The target is a serine hydrolase from Conchiformibius steedae: MPMFDDGATLLLLDDAAQSQEWMRLWARAYPETWYGCVDAADGLARMQEACAKSHGDLAVVAQGGAAAAVVSWWNNADWRTQQRTKAVIVCAPDDYQHCLQTVRFSCRTAWVCRADHAEIWRSDAEAAGARVLIPAPADAPQARGQWHWGMQLLAEMLDYG

The starting nanobody, numbered sequentially along its chain: QVQLVESGGGLVQAGGSLRLSCTASGRTSSIKQMAWFRQAPGKEREFLATVYRPIVPPYYMDSVKGRFTISRDKGKNTVYLQMDSLKPEDTAVYYCTASEGYLDDYDYWGQGTQVTVSS

The two are predicted to dock like this:
Amino acid sequence: MPMFDDGATLLLLDDAAQSQEWMRLWARAYPETWYGCVDAADGLARMQEACAKSHGDLAVVAQGGAAAAVVSWWNNADWRTQQRTKAVIVCAPDDYQHCLQTVRFSCRTAWVCRADHAEIWRSDAEAAGARVLIPAPADAPQARGQWHWGMQLLAEMLDYG
Amino acid sequence: QVQLVESGGGLVQAGGSLRLSCTASGRTSSIKQMAWFRQAPGKEREFLATVYRPIVPPYYMDSVKGRFTISRDKGKNTVYLQMDSLKPEDTAVYYCTASEGYLDDYDYWGQGTQVTVSS
């Protein structure tokens, strides 16, 4: 048995209004990656296009305002696309949004929150089927880092046996 | 158990390049990540870079980012460390490690391979 798994396509959705260095670093480090700065207005169409150009398993990681795009995309995805998606990680936006009230993820989903904002998200995220995770300050996404804790989280979520 | 064997170390001039290899054997299906460390004389062991069993972005310490590249060969239980723009400060014994988890618990260690960078 090979020690390393076959690749998934990594879809990285950055906030067009406030993009993060760690997502760009991830995109450069991982060859099977689609990276886009999206907003709620065009995020659905751009994700649909990215999925159509990829084959095999998907992992989705989004931050900030891109969260609404992920939710819209999930609700509009067909059954095959939902089955291909093995993990969703969202770094929650600072401002609460009602986007989670109509979604139910059927894959491993993490909603990564700052401690002072976790409770505004918790009820909706858990009802949507997401785990709310609150990393310690040293493990939180950083403007200039690679976000090592996030890489460990993604690897754990993709390890389904 | 898992055995790790490093190769590729040696003497190189500053500005040069080396590629280290690490091949895992034994019960490798339990391995979740593999990493490189180094230890210079009189210094603590230093984590450098890691790759994970699933395909996710590899992680690098700032001191080697941009100069070192970790990669994997899924067909051969093998991890590589490509070291470019080498400096005398990179002189160390380089260790391959492996872990059965995704936390920083490195269960298995190779014997190490010496890298010496002359000025």

All structures and binding effects here are computed, and none is measured.

What happens when the binder's isoleucine 31 goes to phenylalanine, tyrosine 52 to threonine and proline 57 to valine? Ile31, in CDR1, touches the target's Met3. In CDR2, Tyr52 hydrogen-bonds to target His148 and meets Gln152 and Ala155, while Pro57 rests against Leu10, Trp26 and Tyr30. The variant is predicted to bind worse, and the start remains the incumbent. No reliable pose emerges to explain why.

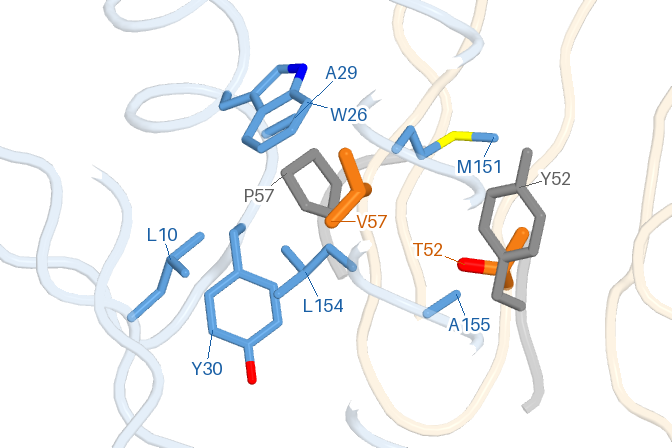
Proline 57 to valine and tyrosine 52 to threonine near target Trp26, Tyr30 and Met151, with old side chains gray, new ones orange and target residues blue. Each close-up shows one of several predicted models, with close polar atoms joined by dashes; the text follows the consensus of the predictions, so the two can differ.

How about tyrosine 52 to histidine, arginine 53 to glutamate and leucine 103 to glycine? Besides Tyr52's contacts, this involves Arg53's salt bridge to target Asp5 and hydrogen bonds to the nearby backbone, and CDR3 residue Leu103's glancing touch on Gln152. The set is predicted to impair binding and is dropped. The pose is uncertain, though glutamate could plausibly repel Asp5.

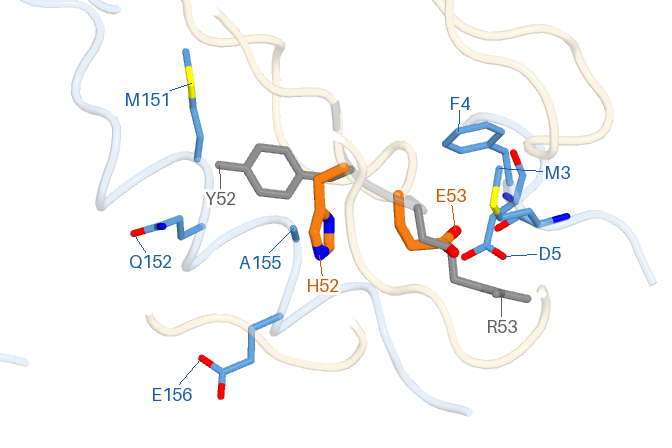
Arginine 53 to glutamate and tyrosine 52 to histidine, laid onto the earlier pose near target Asp5 and Gln152.

What does leucine 103 to phenylalanine do alone? The leucine only grazes the target's Gln152. This variant is predicted to bind far better and becomes the incumbent. Phe103 lies against Trp149, Gln152, Leu153 and Glu156, so the broad ring probably covers helix surface that leucine leaves exposed.

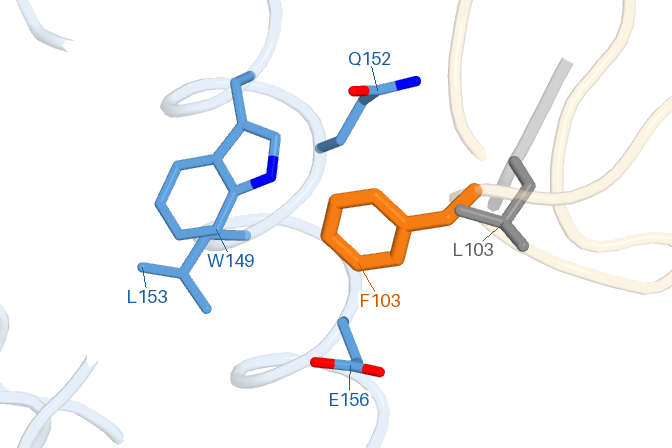
Leucine 103 to phenylalanine beside target Trp149, Gln152, Leu153 and Glu156.

Next, what of arginine 53 to asparagine? This CDR2 arginine lies along target Met3 and Asp5, pairing with the latter's charge. Binding is predicted to be worse, so arginine stays. Asn53 still hydrogen-bonds to the backbone of both residues, which suggests that the lost salt bridge and packing matter.

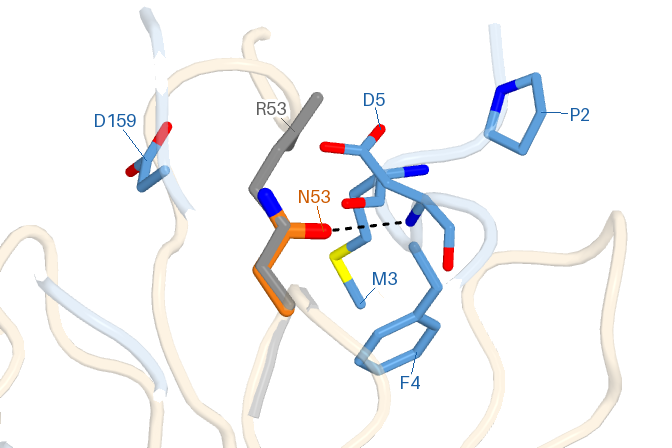
Arginine 53 to asparagine near target Met3, Phe4 and Asp5.

How do proline 54 to valine, valine 56 to alanine and tyrosine 102 to phenylalanine fare together? In CDR2, Pro54 touches target Ala155 and Leu158, and Val56 touches Leu154 and Ala155. Tyr102, in CDR3, lies along Gln152, Ala155 and Glu156 and hydrogen-bonds to Asp159. The variant is predicted to bind far worse and is set aside. Val54 keeps proline's partners, but Ala56 loses Ala155 and Phe102 loses the Asp159 hydrogen bond. Either loss could contribute.

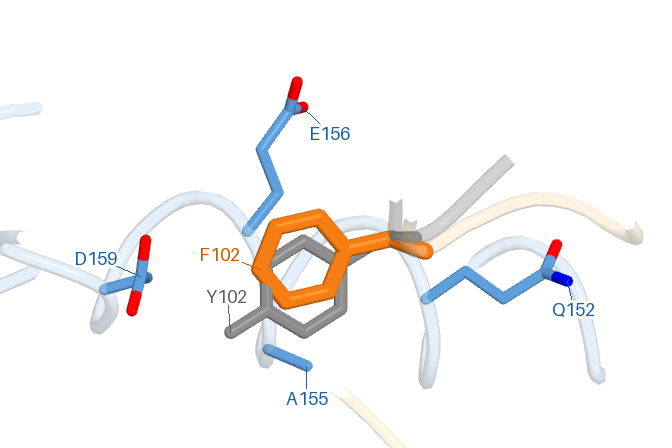
Tyrosine 102 to phenylalanine beside target Ala155, Glu156 and Asp159.

What about tyrosine 102 to asparagine? The tyrosine offers the target's helix both a ring and a hydroxyl directed at Asp159. This edit is predicted to impair binding greatly, and tyrosine stays. No dependable pose is found, but asparagine may be too short to do either job.

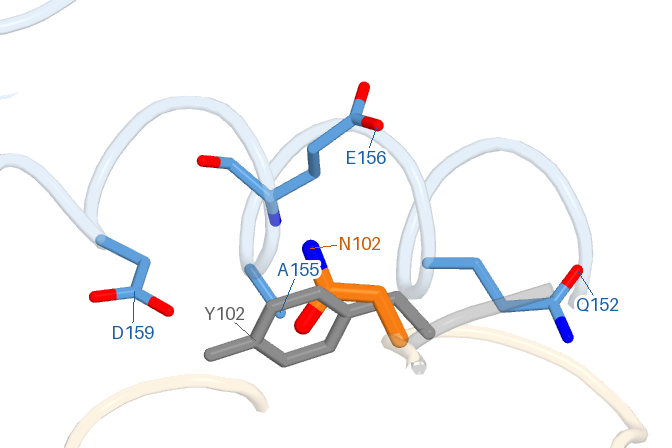
Tyrosine 102 to asparagine, laid onto the earlier pose near target Glu156 and Asp159.

What follows from isoleucine 31 to proline, proline 54 to histidine and tyrosine 102 to phenylalanine? The old residues contact target Met3, Leu158 and Asp159 respectively, and the last two share Ala155. The combination is predicted to bind far worse, leaving the incumbent in place. Without a trustworthy pose, the edits' effects cannot be separated.

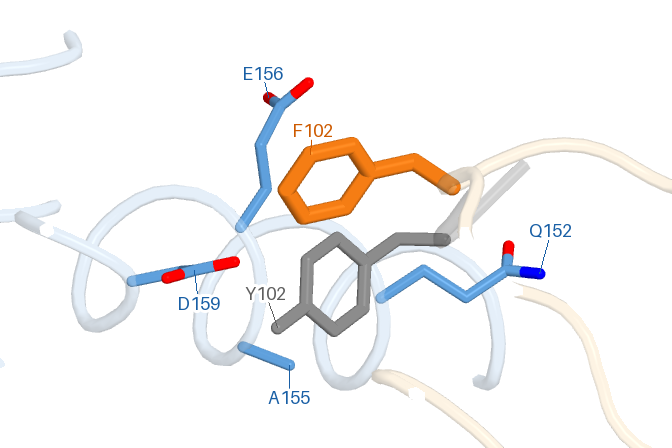
Tyrosine 102 to phenylalanine, laid onto the earlier pose near target Ala155 and Asp159.

How does arginine 53 to threonine compare? Again, the arginine holds the target's N-terminal loop at Met3 and Asp5. The edit is predicted to impair binding and is not kept. Thr53 touches Phe4 but makes neither the salt bridge nor the hydrogen bonds. As with asparagine, a short, neutral side chain seems a poor substitute.

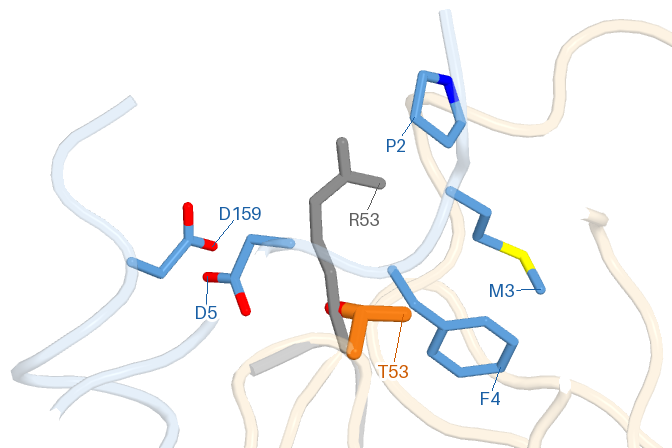
Arginine 53 to threonine near target Met3, Phe4 and Asp5.

What if CDR2 takes proline 57 to lysine and tyrosine 59 to arginine? In the incumbent, Pro57 touches target Trp26, and Tyr59 nestles against Gln146, His148 and Met151. The pair is predicted to bind far worse and is discarded. The pose is unresolved, though positive charges may sit badly beside nonpolar residues like Trp26 and Met151.

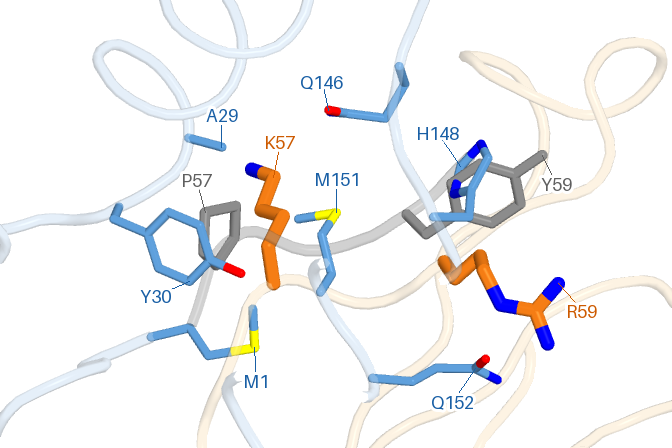
Proline 57 to lysine and tyrosine 59 to arginine near target Tyr30, His148 and Met151.

Where does tyrosine 102 to arginine lead? The tyrosine sits beside the target's acidic Glu156 and Asp159. The variant is predicted to bind far worse, so Tyr102 remains. Arg102 makes no lasting contact with the target, suggesting that opposite charge cannot replace a well-seated ring.

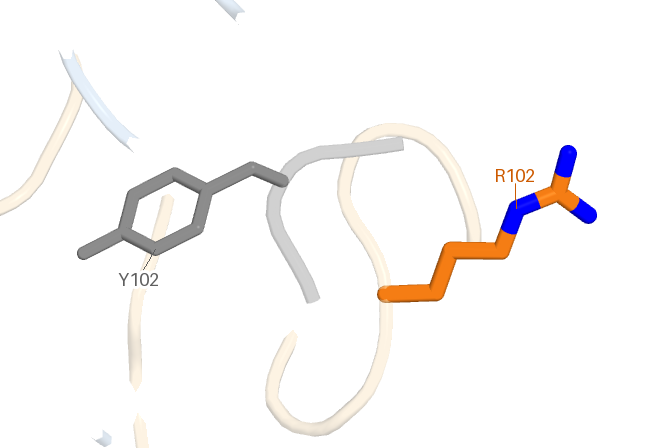
Tyrosine 102 to arginine, with the old binder laid onto the new pose and no target residue close enough to draw.

What comes of arginine 27 to threonine, tyrosine 52 to arginine and proline 54 to alanine? Arg27, in CDR1, has no stable partner on the target. Tyr52 meets target His148, Met151, Gln152 and Ala155, and Pro54 meets Ala155 and Leu158. These edits are predicted to impair binding severely and are dropped. The model settles on no pose, leaving the cause open.

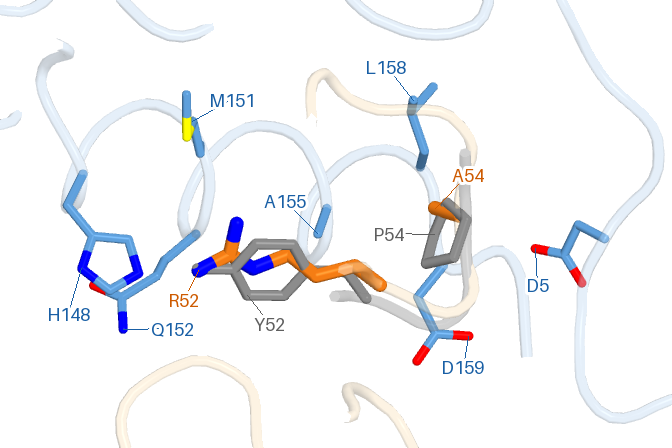
Tyrosine 52 to arginine and proline 54 to alanine near target His148, Ala155 and Leu158.

And methionine 34 to valine with proline 57 to methionine? Met34, in CDR1, touches target Met3, while Pro57 touches Trp26. The pair is predicted to improve binding greatly, making a new incumbent. Val34 keeps Met3, Met57 reaches Trp26, Ala29, Tyr30 and Met151, and the binder's framework Phe47 now meets target His148. A flexible, nonpolar side chain filling the patch by Trp26 is a likely reason, though neither edit is tested alone.

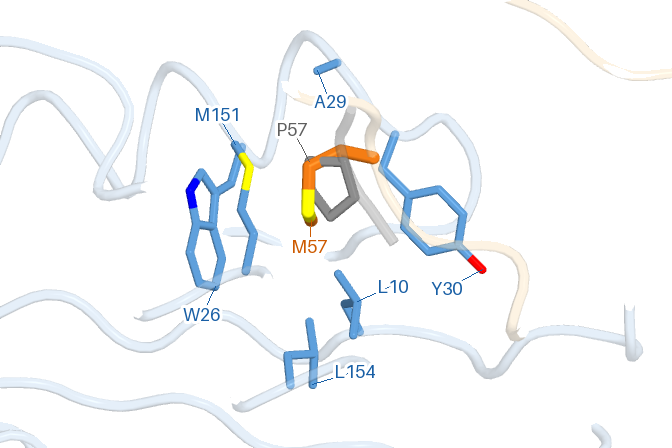
Proline 57 to methionine among target Trp26, Ala29, Tyr30 and Met151.

What does tyrosine 102 to phenylalanine do by itself? It removes just the hydroxyl that bonds to the target's Asp159. The variant is predicted to bind worse, and the incumbent stands. Phe102 keeps the other contacts at this position, although the binder's Tyr52 slips off target Met151. The hydroxyl therefore appears to contribute in its own right.

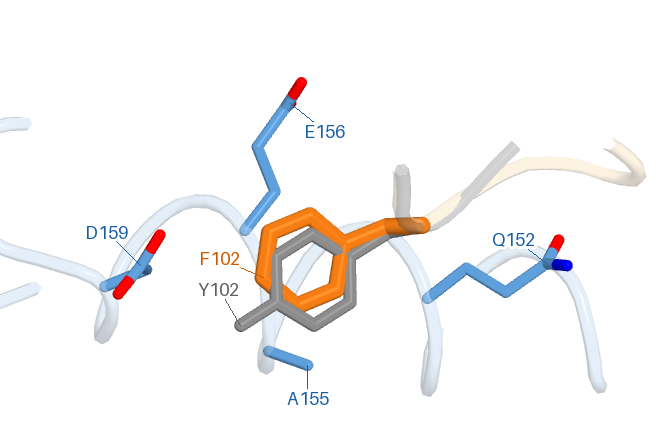
Tyrosine 102 to phenylalanine beside target Gln152, Ala155, Glu156 and Asp159.

How about threonine 28 to valine, glutamine 33 to lysine and valine 56 to proline? In CDR1, Thr28 touches target Met3 and Gln33 has no consistent contact. Val56, in CDR2, touches Leu154. This variant is predicted to bind better and takes over as incumbent. Val28 only brushes Met1 and Met3, as Lys33 does Gln152, while Pro56 settles against Tyr30 and Pro31. The binder's Ile55 gains target Leu154 and Ala155 but loses Asp6 and a backbone bond to Tyr30. Proline may reshape the loop favorably, but the credit belongs to the set.

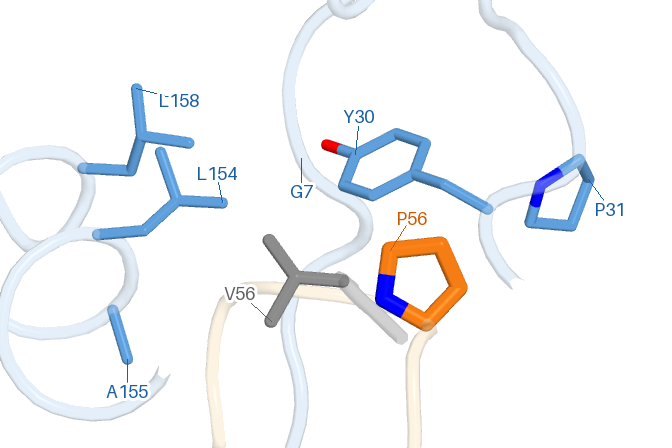
Valine 56 to proline near target Tyr30, Pro31 and Leu154.

What about methionine 57 to leucine? The methionine spans the target's Trp26, Ala29, Tyr30 and Met151. The variant is predicted to bind about as well, and methionine stays. Leu57 keeps all but Ala29, so the patch seems to accept either sizeable nonpolar side chain.

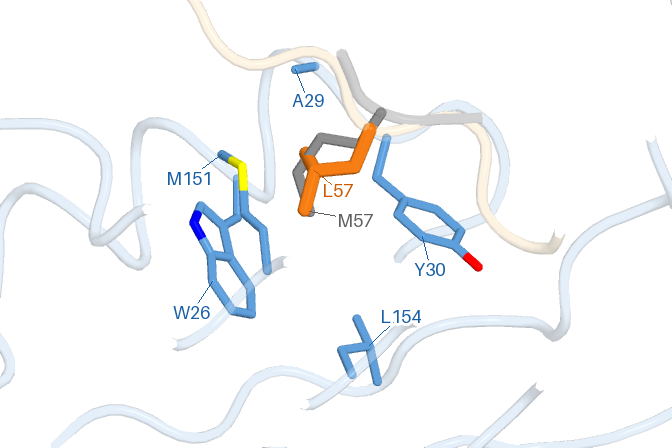
Methionine 57 to leucine among target Trp26, Ala29, Tyr30 and Met151.

The best design overall carries Val28, Lys33, Val34, Pro56, Met57 and Phe103. It has a confidently modelled interface and is predicted to bind far better than the start.

Its sequence: QVQLVESGGGLVQAGGSLRLSCTASGRVSSIKKVAWFRQAPGKEREFLATVYRPIPMPYYMDSVKGRFTISRDKGKNTVYLQMDSLKPEDTAVYYCTASEGYFDDYDYWGQGTQVTVSS

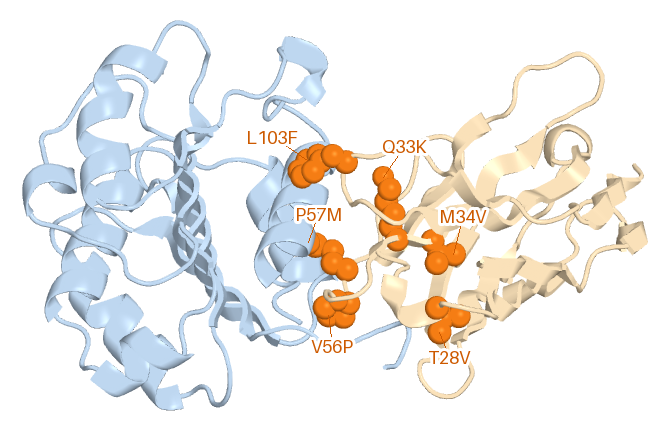
The final complex, with the target pale blue, the binder pale orange and side chains that differ from the start as orange spheres.

So what does this target want? Along its helix from His148 to Asp159, the predictions favor aromatic binder residues: phenylalanine at 103, and tyrosine at 102 with its hydroxyl on Asp159. The binder's Tyr52 and Tyr59 also line this helix and look worth keeping, though they are only ever changed alongside other residues.

At the target's Trp26 and Tyr30, the predictions favor methionine or leucine at binder position 57, with proline at 56 as part of a helpful set. At the target's N-terminal loop, they favor the binder's Arg53 opposite Asp5, while its nonpolar Ile31, Val34, Val51 and Val79 cradle target Met3 and Phe4.

The predictions argue against short, neutral replacements for Arg53 and against phenylalanine, asparagine or arginine at 102. More tentatively, they also disfavor adding positive charge at 52, 57 or 59.